The target is the serine/threonine protein phosphatase PrpC from Armatimonas.

Target sequence: MFTIATRQASYRAESEDRALVLQATPQALVLALADGVGGQPGGGEAAQLAIETVELEGAALIRREARYWRGLVQALDDALAAHPEAGQTTLIALCLTAHKILGASVGDSEAWWITAAGHFALTEAQKRKPYLGTGAAEPVAFTLPLTEPGTLLLASDGLFKYADPLAITEAVRTAVSVEDAATALETLASAPAGRFYDDLALVLVRVDTIAPWIRFLNRFKAG

Starting binder: MSSDDGLSDPEKLFKRLAEQRKKRKKNRIFSDDGAEIYKNDDGGLVILLTKKKGSKSITITIDDD

Co-folded model of the target and the binder:
């Protein structure tokens, strides 16, 4: 069973962050997070095209090895470089089941697997630059077998740059719900003086191993 | 990503994305200024976070059956 919360907070008039949650099968999610590069035009369009391409192609990769996810991200870099209006973006693209996480990434957005024992940084080996859309990106693949219940966190650097890693892990571990975890993480990303630093986008997925044959439950809430 | 000609040709990819966007509009379950939710051709649930100032929260429970 997957319980999902997303949170987007923007200091600017238009966020350049994009995220995807795709239920590819009853047992497999495809996730993506893209943080469009600011300061130049087209970051939001690059992020949008990136998550839409993962939506289009990612379901076909859920039974493939992580190198195929790296191949998807590499091909997307070439396509964005050829686009007349797209700029650059980070990208994390992955498949999540109850048994494993696998995918690829470019940039400084991060993915963490969080358990009672702490966190594992899935994207630790990624290349921060060149960004996706340059035609020169070097995506890095990752794979993690899952051996216990936990929570997957994808977030833009608006969280990780400003929040203490132990505080992030504790907020997720102790939250009653994935919604409460998302609220706590948004609070951690806020400036101590009440100023917003950067845009924030995050996706939390709690992986629950209890009774996977229980009926499907959909809930939608706009915050 | 062997033999996927949709990714090896950017113009073909962009045409496929344009078709996907039309299908999203047709099959939309929910849309506001921060998110879109729809079902794709395979019956899978899709959530897209979009460009909006402010804080948005979406919570979904997906069971394995």
């Amino acid at each position: 069973m997957f319980t999902i919360a997303t949170r987007q907070a923007s200091y600017r008039a238009e966020s350049e962050d994009r995220a995807l949650v795709l239920q590819a099968t009853p047992q497999a999610l495809v996730l993506a997070l893209a943080d469009g590069v600011g300061g130049q035009p087209g970051g939001g369009e690059a992020a949008q095209l990136a998550i839409e391409t993962v939506e289009l192609e990612g379901a076909a990769l859920i039974r493939r090895e992580a190198r195929y996810w790296r191949g998807l991200v590499q091909a997307l870099d070439d396509a964005l470089a050829a686009h007349p209006e797209a700029g650059q973006t980070t990208l994390i693209a992955l498949c999540l089941t109850a048994h494993k996480i696998l995918g690829a990434s470019v940039g400084d957005s991060e993915a963490w697997w969080i358990t009672a024992a702490g966190h594992f940084a899935l994207t630790e080996a990624q290349k921060r630059k060149p960004y996706l859309g340059t035609g020169a990106a070097e995506p890095v693949a990752f794979t993690l077998p899952l051996t216990e219940p936990g929570t997957l966190l994808l977030a833009s650097d608006g969280l990780f740059k400003y929040a203490d890693p132990l505080a992030i892990t504790e907020a997720v571990r102790t939250a009653v719900s994935v919604e409460d975890a998302a609220t706590a993480l948004e609070t951690l990303a806020s400036a101590p003086a009440g100023r917003f630093y950067d845009d924030l986008a995050l996706v939390l997925v709690r992986v629950d191993t209890i009774a996977p044959w229980i009926r499907f439950l959909n809930r939608f809430k706009a915050g | 990503m062997s033999s996927d000609d949709g990714l090896s040709d950017p113009e073909k990819l962009f045409k496929r994305l344009a078709e996907q966007r039309k299908k999203r509009k047709k099959n939309r379950i929910f849309s506001d200024d921060g998110a879109e939710i729809y079902k794709n051709d395979d019956g899978g649930l899709v959530i897209l976070l979009t460009k909006k100032k402010g804080s948005k929260s979406i919570t979904i429970t997906i069971d394995d059956d």

Every structure and every effect on binding described here comes from computation, not experiment.

The first trial makes two substitutions in the binder, L7->N and K56->F. L7, in a loop, rests against target E57, L72 and A75, while K56, in the fourth strand, hydrogen-bonds backbone to backbone with target Q8. In this variant, the predicted interaction with the target is preserved. N7 finds no steady partner, and F56 keeps the backbone bond. The leucine's contacts may be dispensable, unless the two changes offset each other. The starting design remains the running best.

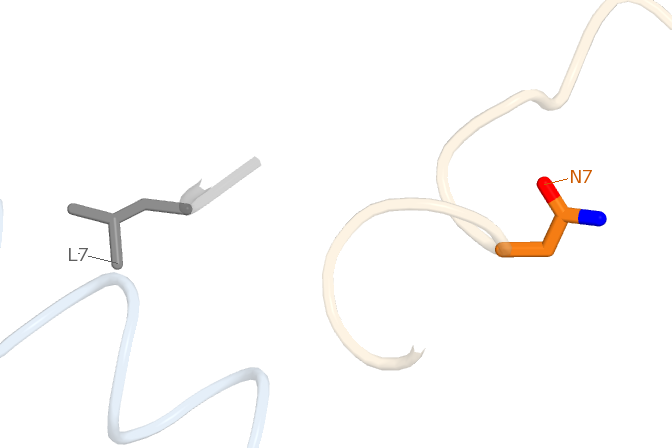
L7->N, with the old binder overlaid on the new pose, the old side chain gray and the new one orange; no target residue (blue in the close-ups) lies near enough to be drawn. Here and below, any dashes link polar atoms that lie close in one sampled model; the description keeps to bonds found in a majority of the models.

Trial 2 introduces S55->R and I58->L in the fourth strand. S55 only grazes target Q8 and A9, and I58 pairs its backbone with target T6. In their presence, modelled binding appears enhanced. R55 lies against target A9 and F196, and L58 maintains the pairing. Arginine's long reach to an aromatic ring is a plausible cause, although neither substitution is tested alone. Both are carried forward.

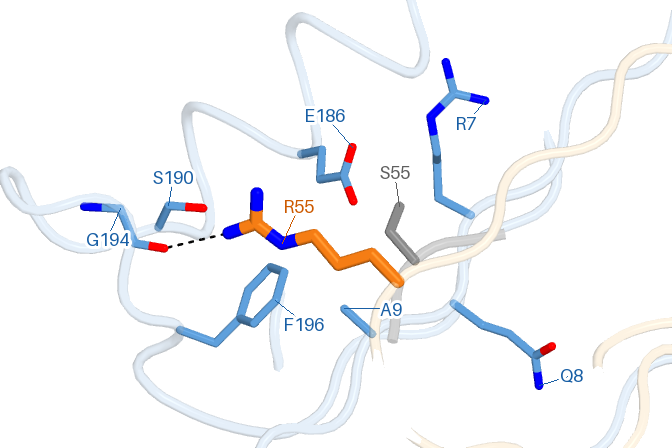
S55->R beside target Q8, A9, E186 and F196.

Trial 3 examines L48->F and K56->R. L48, in the third strand, touches target L20, and K56 has its backbone bond to target Q8. Predicted binding is essentially unaffected. R56 keeps that bond, and F48 spreads across target L20, I51, E52 and E55. Binder Y38, however, loses its hold on E55, so the new ring may simply trade one contact for another. Neither substitution is kept.

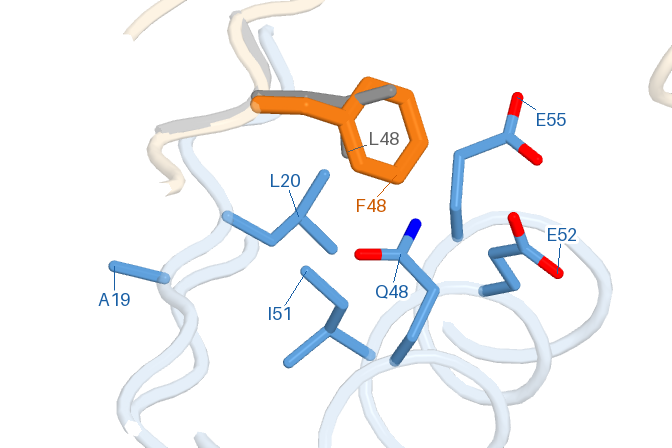
L48->F among target L20, I51, E52 and E55.

Trial 4 makes K51->T in the loop between the third and fourth strands, where the lysine brushes target S15 and R18. Carrying it, the modelled complex appears far less stable than the running best. T51 sits against target Q8 and S15, while farther away binder L7, P10 and R16 lose contact with target A75, A82 and L56, respectively. The local contacts do not explain the drop, but a β-branched residue might reshape the loop and shift the binder's seating. K51 stays.

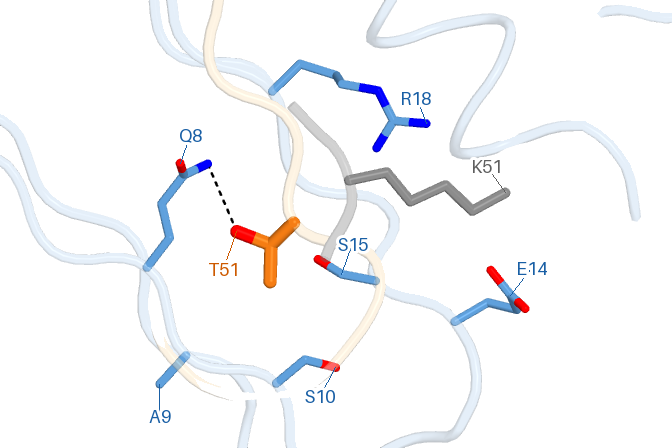
K51->T near target Q8, S15 and R18.

Trial 5 places G44->R in the third strand, where the glycine hardly reaches target Q23. So edited, the binder is expected to bind about as strongly. R44 extends along target Q23, T25 and P26. These contacts are probably too exposed to repay the cost of ordering a flexible side chain, and the running best is unchanged.

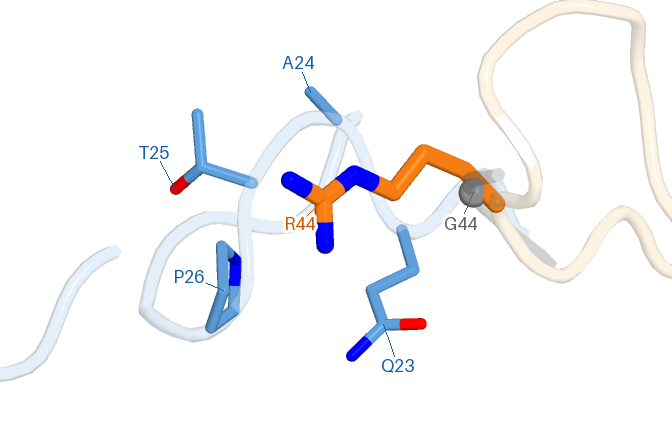
G44->R alongside target Q23, T25 and P26.

Trial 6 combines Y38->K and I60->L. Y38, in the second strand, both leans on and hydrogen-bonds to target E55, while I60, in the fourth, pairs its backbone with target I4. The variant's predicted engagement with the target fades sharply. K38 forms a salt bridge with E55, and L60 keeps the pairing and touches target I4 and F220, but binder R55 loses target F196. An exposed ion pair may be a poor replacement for the tyrosine ring, or leucine may support the strand less well than isoleucine. Both are discarded.

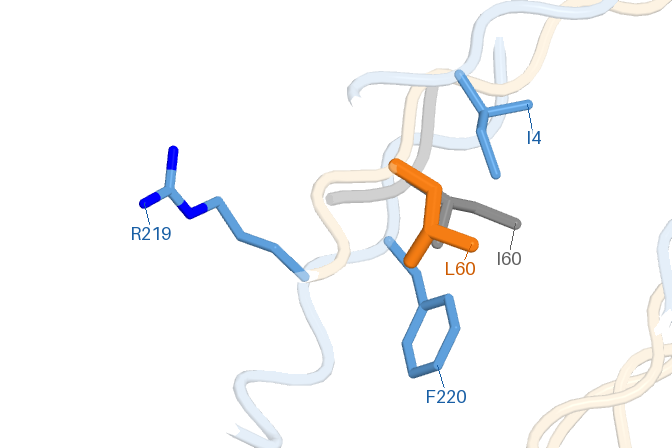
I60->L with target I4, R219 and F220.

Trial 7 makes M1->Y and Q20->G. The binder's N-terminal methionine touches target G71. Q20, in the first helix, hydrogen-bonds to the backbone of target E52 and lies against E55 and L56. In this variant, the computed interaction is weakened. Y1 covers target Y68, G71 and L72, whereas G20 has no lasting contact. Glycine removes an interacting side chain and tends to destabilize helices, making it the likelier cause. Neither is retained.

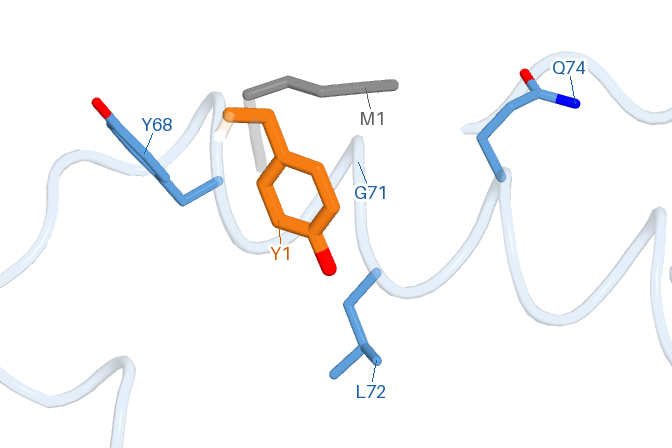
M1->Y against target Y68, G71 and L72.

Trial 8 introduces V46->S and G54->L. V46, in the third strand, rests on target E55, and the loop residue G54 shares a backbone hydrogen bond with target S10. With these substitutions, predicted binding appears diminished. S46 hydrogen-bonds to E55, but L54 loses the link to S10. The loop may need a conformation that glycine adopts easily, and serine also offers less nonpolar surface than valine. The running best stands.

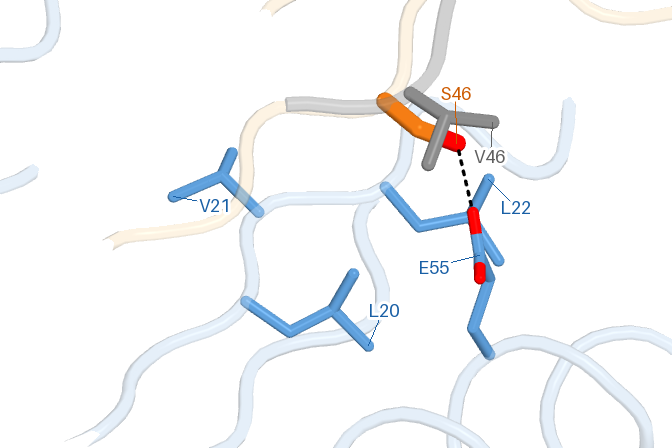
V46->S near target L20, V21, L22 and E55.

Trial 9 examines L48->Y and S57->W. L48 contacts target L20, and S57, in the fourth strand, contacts target R7. Modelled binding is little affected. Y48 reaches target L20, I51, E52 and E55, hydrogen-bonding to the last, and W57 adds target K221, A222 and G223. As with F48, binder Y38 loses E55, suggesting that rings at positions 38 and 48 compete for one spot. The tryptophan's new partners form the target's C-terminal end and may be too mobile to help. Neither is adopted.

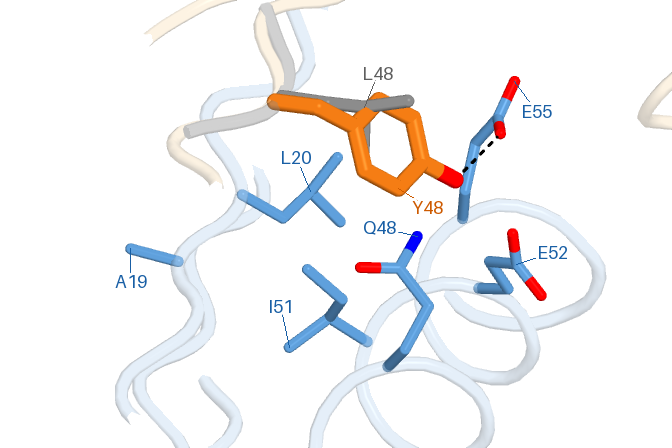
L48->Y among target L20, I51, E52 and E55.

Trial 10 makes K56->S, at the residue whose backbone pairs with target Q8. Carrying it, the complex is predicted to be more stable than the running best. S56 preserves the pairing, and the preceding loop gains contacts: binder K51 hydrogen-bonds to target Q8, and binder K52 meets target E14. A small side chain may let this loop settle, which would fit the lack of gain in the variants with bulky F56 or R56. S56 is carried forward.

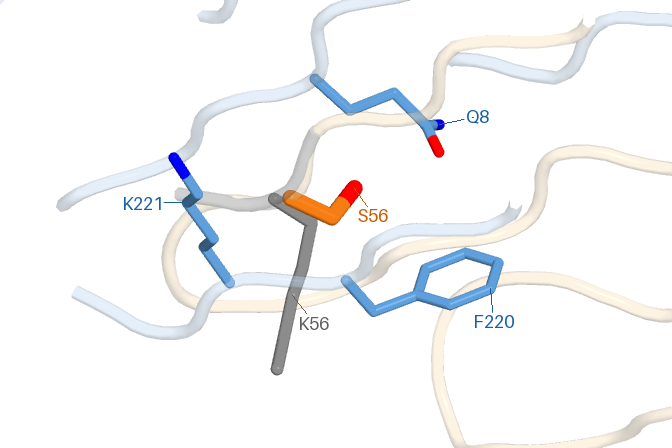
K56->S with target Q8, F220 and K221.

Trial 11 combines T59->F and D63->P. T59, in the fourth strand, skims target I4, A5 and E179, and D63, in the binder's tail, skims target M1. The edited binder is expected to bind just as strongly. F59 lies against target V178 and E179, while P63 remains only marginally in touch with M1. Both sites seem peripheral, and neither substitution is kept.

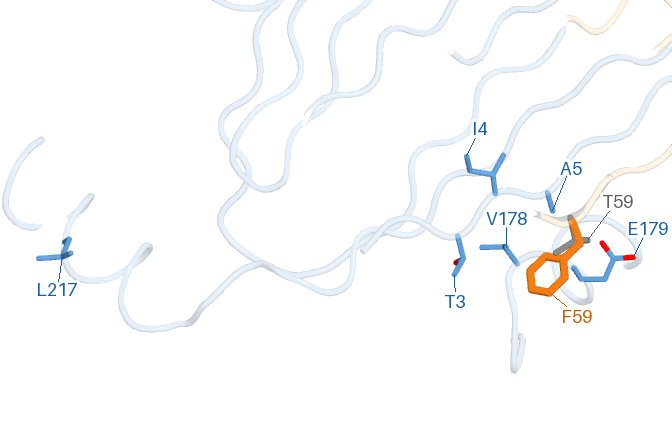
T59->F beside target I4, A5, V178 and E179.

Trial 12 makes L13->T in the first helix, where the leucine sits against target T53. Engagement with the target likely fades in the prediction. T13 makes only glancing contact with target T53, L56 and E57, and binder P10 and Q20 lose contacts too. Threonine is shorter, more polar and less suited to a helix, so it probably loosens this face. L13 stays.

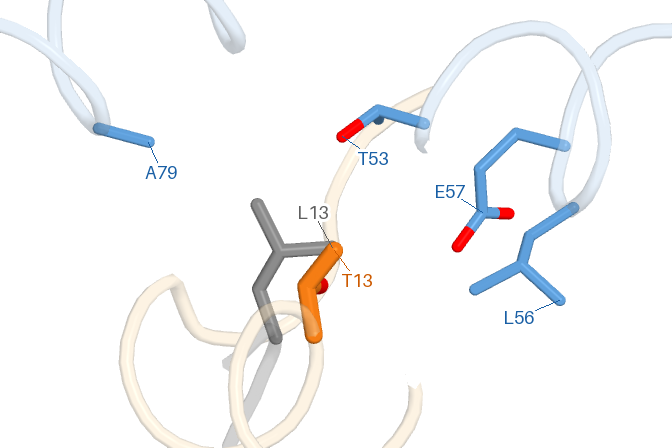
L13->T facing target T53, L56 and E57.

Trial 13 introduces L17->I and T50->K. L17, in the first helix, contacts target E52 and L56, and the loop residue T50 contacts target R18. In this variant, the computed interaction is preserved. I17 exchanges L56 for target L49. K50 forms a salt bridge with target E14 but also lies near the positive charge of R18, so attraction and repulsion may cancel. The running best is unchanged.

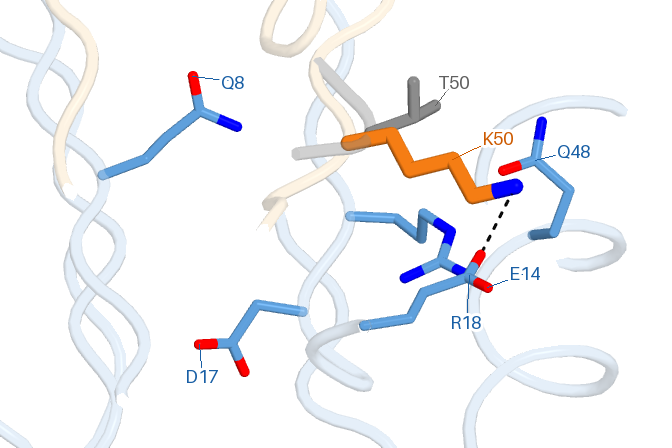
T50->K near target E14, D17 and R18.

Trial 14 makes T59->F alone, replacing the threonine's faint contacts with target I4, A5 and E179. In its presence, predicted binding appears unaffected. F59 again meets target V178 and E179, apparently without burying enough surface to matter. The earlier neutral result was therefore probably not a gain masked by P63. T59 stays.

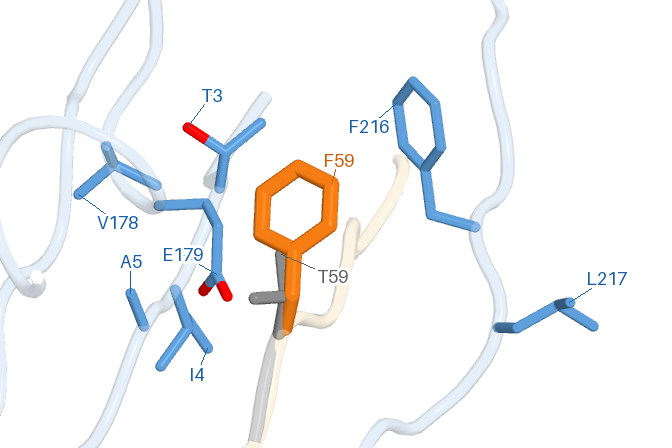
T59->F with target A5, V178, E179 and F216.

Trial 15 examines K51->T and I62->L. K51 now lies against target Q8 and hydrogen-bonds to it. I62, in the fourth strand, pairs its backbone with target F2 and touches I4 and Q23. Predicted binding is diminished. T51 hydrogen-bonds to Q8 and touches target A9, S10 and S15, while L62 keeps the pairing and swaps Q23 for target L29. Binder P10 and R16 again lose target A82 and L56, echoing trial 4 and pointing to T51 as the likelier cause. Neither is kept.

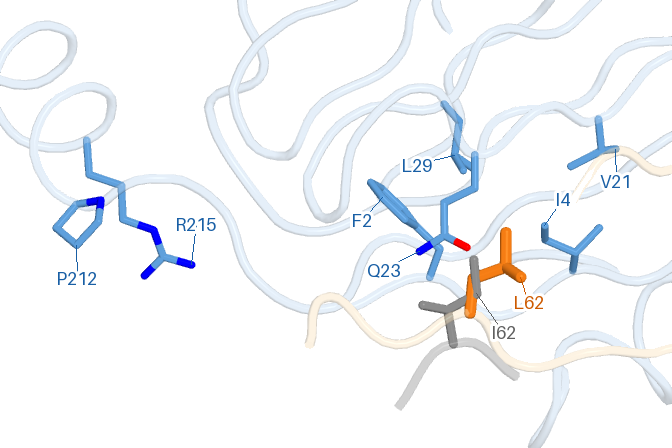
I62->L among target F2, I4, Q23 and L29.

The best design overall comes from trial 10 and differs from the start by S55->R, K56->S and I58->L.

Final binder: MSSDDGLSDPEKLFKRLAEQRKKRKKNRIFSDDGAEIYKNDDGGLVILLTKKKGRSSLTITIDDD

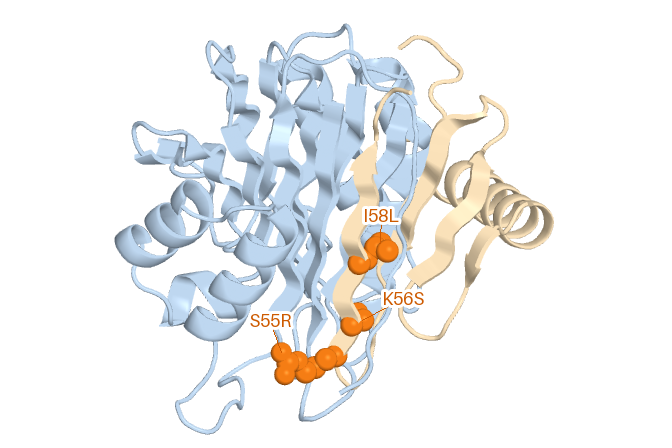
The final complex, with the target pale blue, the binder pale orange and the substituted side chains as orange spheres.

The predictions favor a binder that pairs with the target's strands and lays a helix against its helices. Binder L45, I47 and L49 bond through the backbone to target Q23, V21 and A19, while S56, L58, I60 and I62 do so to target Q8, T6, I4 and F2. The binder's helix presents nonpolar L13, F14 and L17 to target T53, A79, H83 and L56. Its R16, R21 and R24 complement acidic target E57, E45 and E52, and its Q20 joins Y38 and V46 around target E55.

Near the binder's loop, the predictions favor lysine at 51 and a small serine at 56. With less certainty, since they changed only in pairs, they favor glycine at 54 and an arginine at 55, which in the final model reaches target F196 and forms a salt bridge with E186. They disfavor threonine at 13 or 51, as well as the combinations Y38->K with I60->L, M1->Y with Q20->G, and V46->S with G54->L. Variants with bulkier side chains at 44, 48, 57 or 59 gain contacts but no predicted affinity, so on this target a well-seated helix and loop seem to matter more than added surface.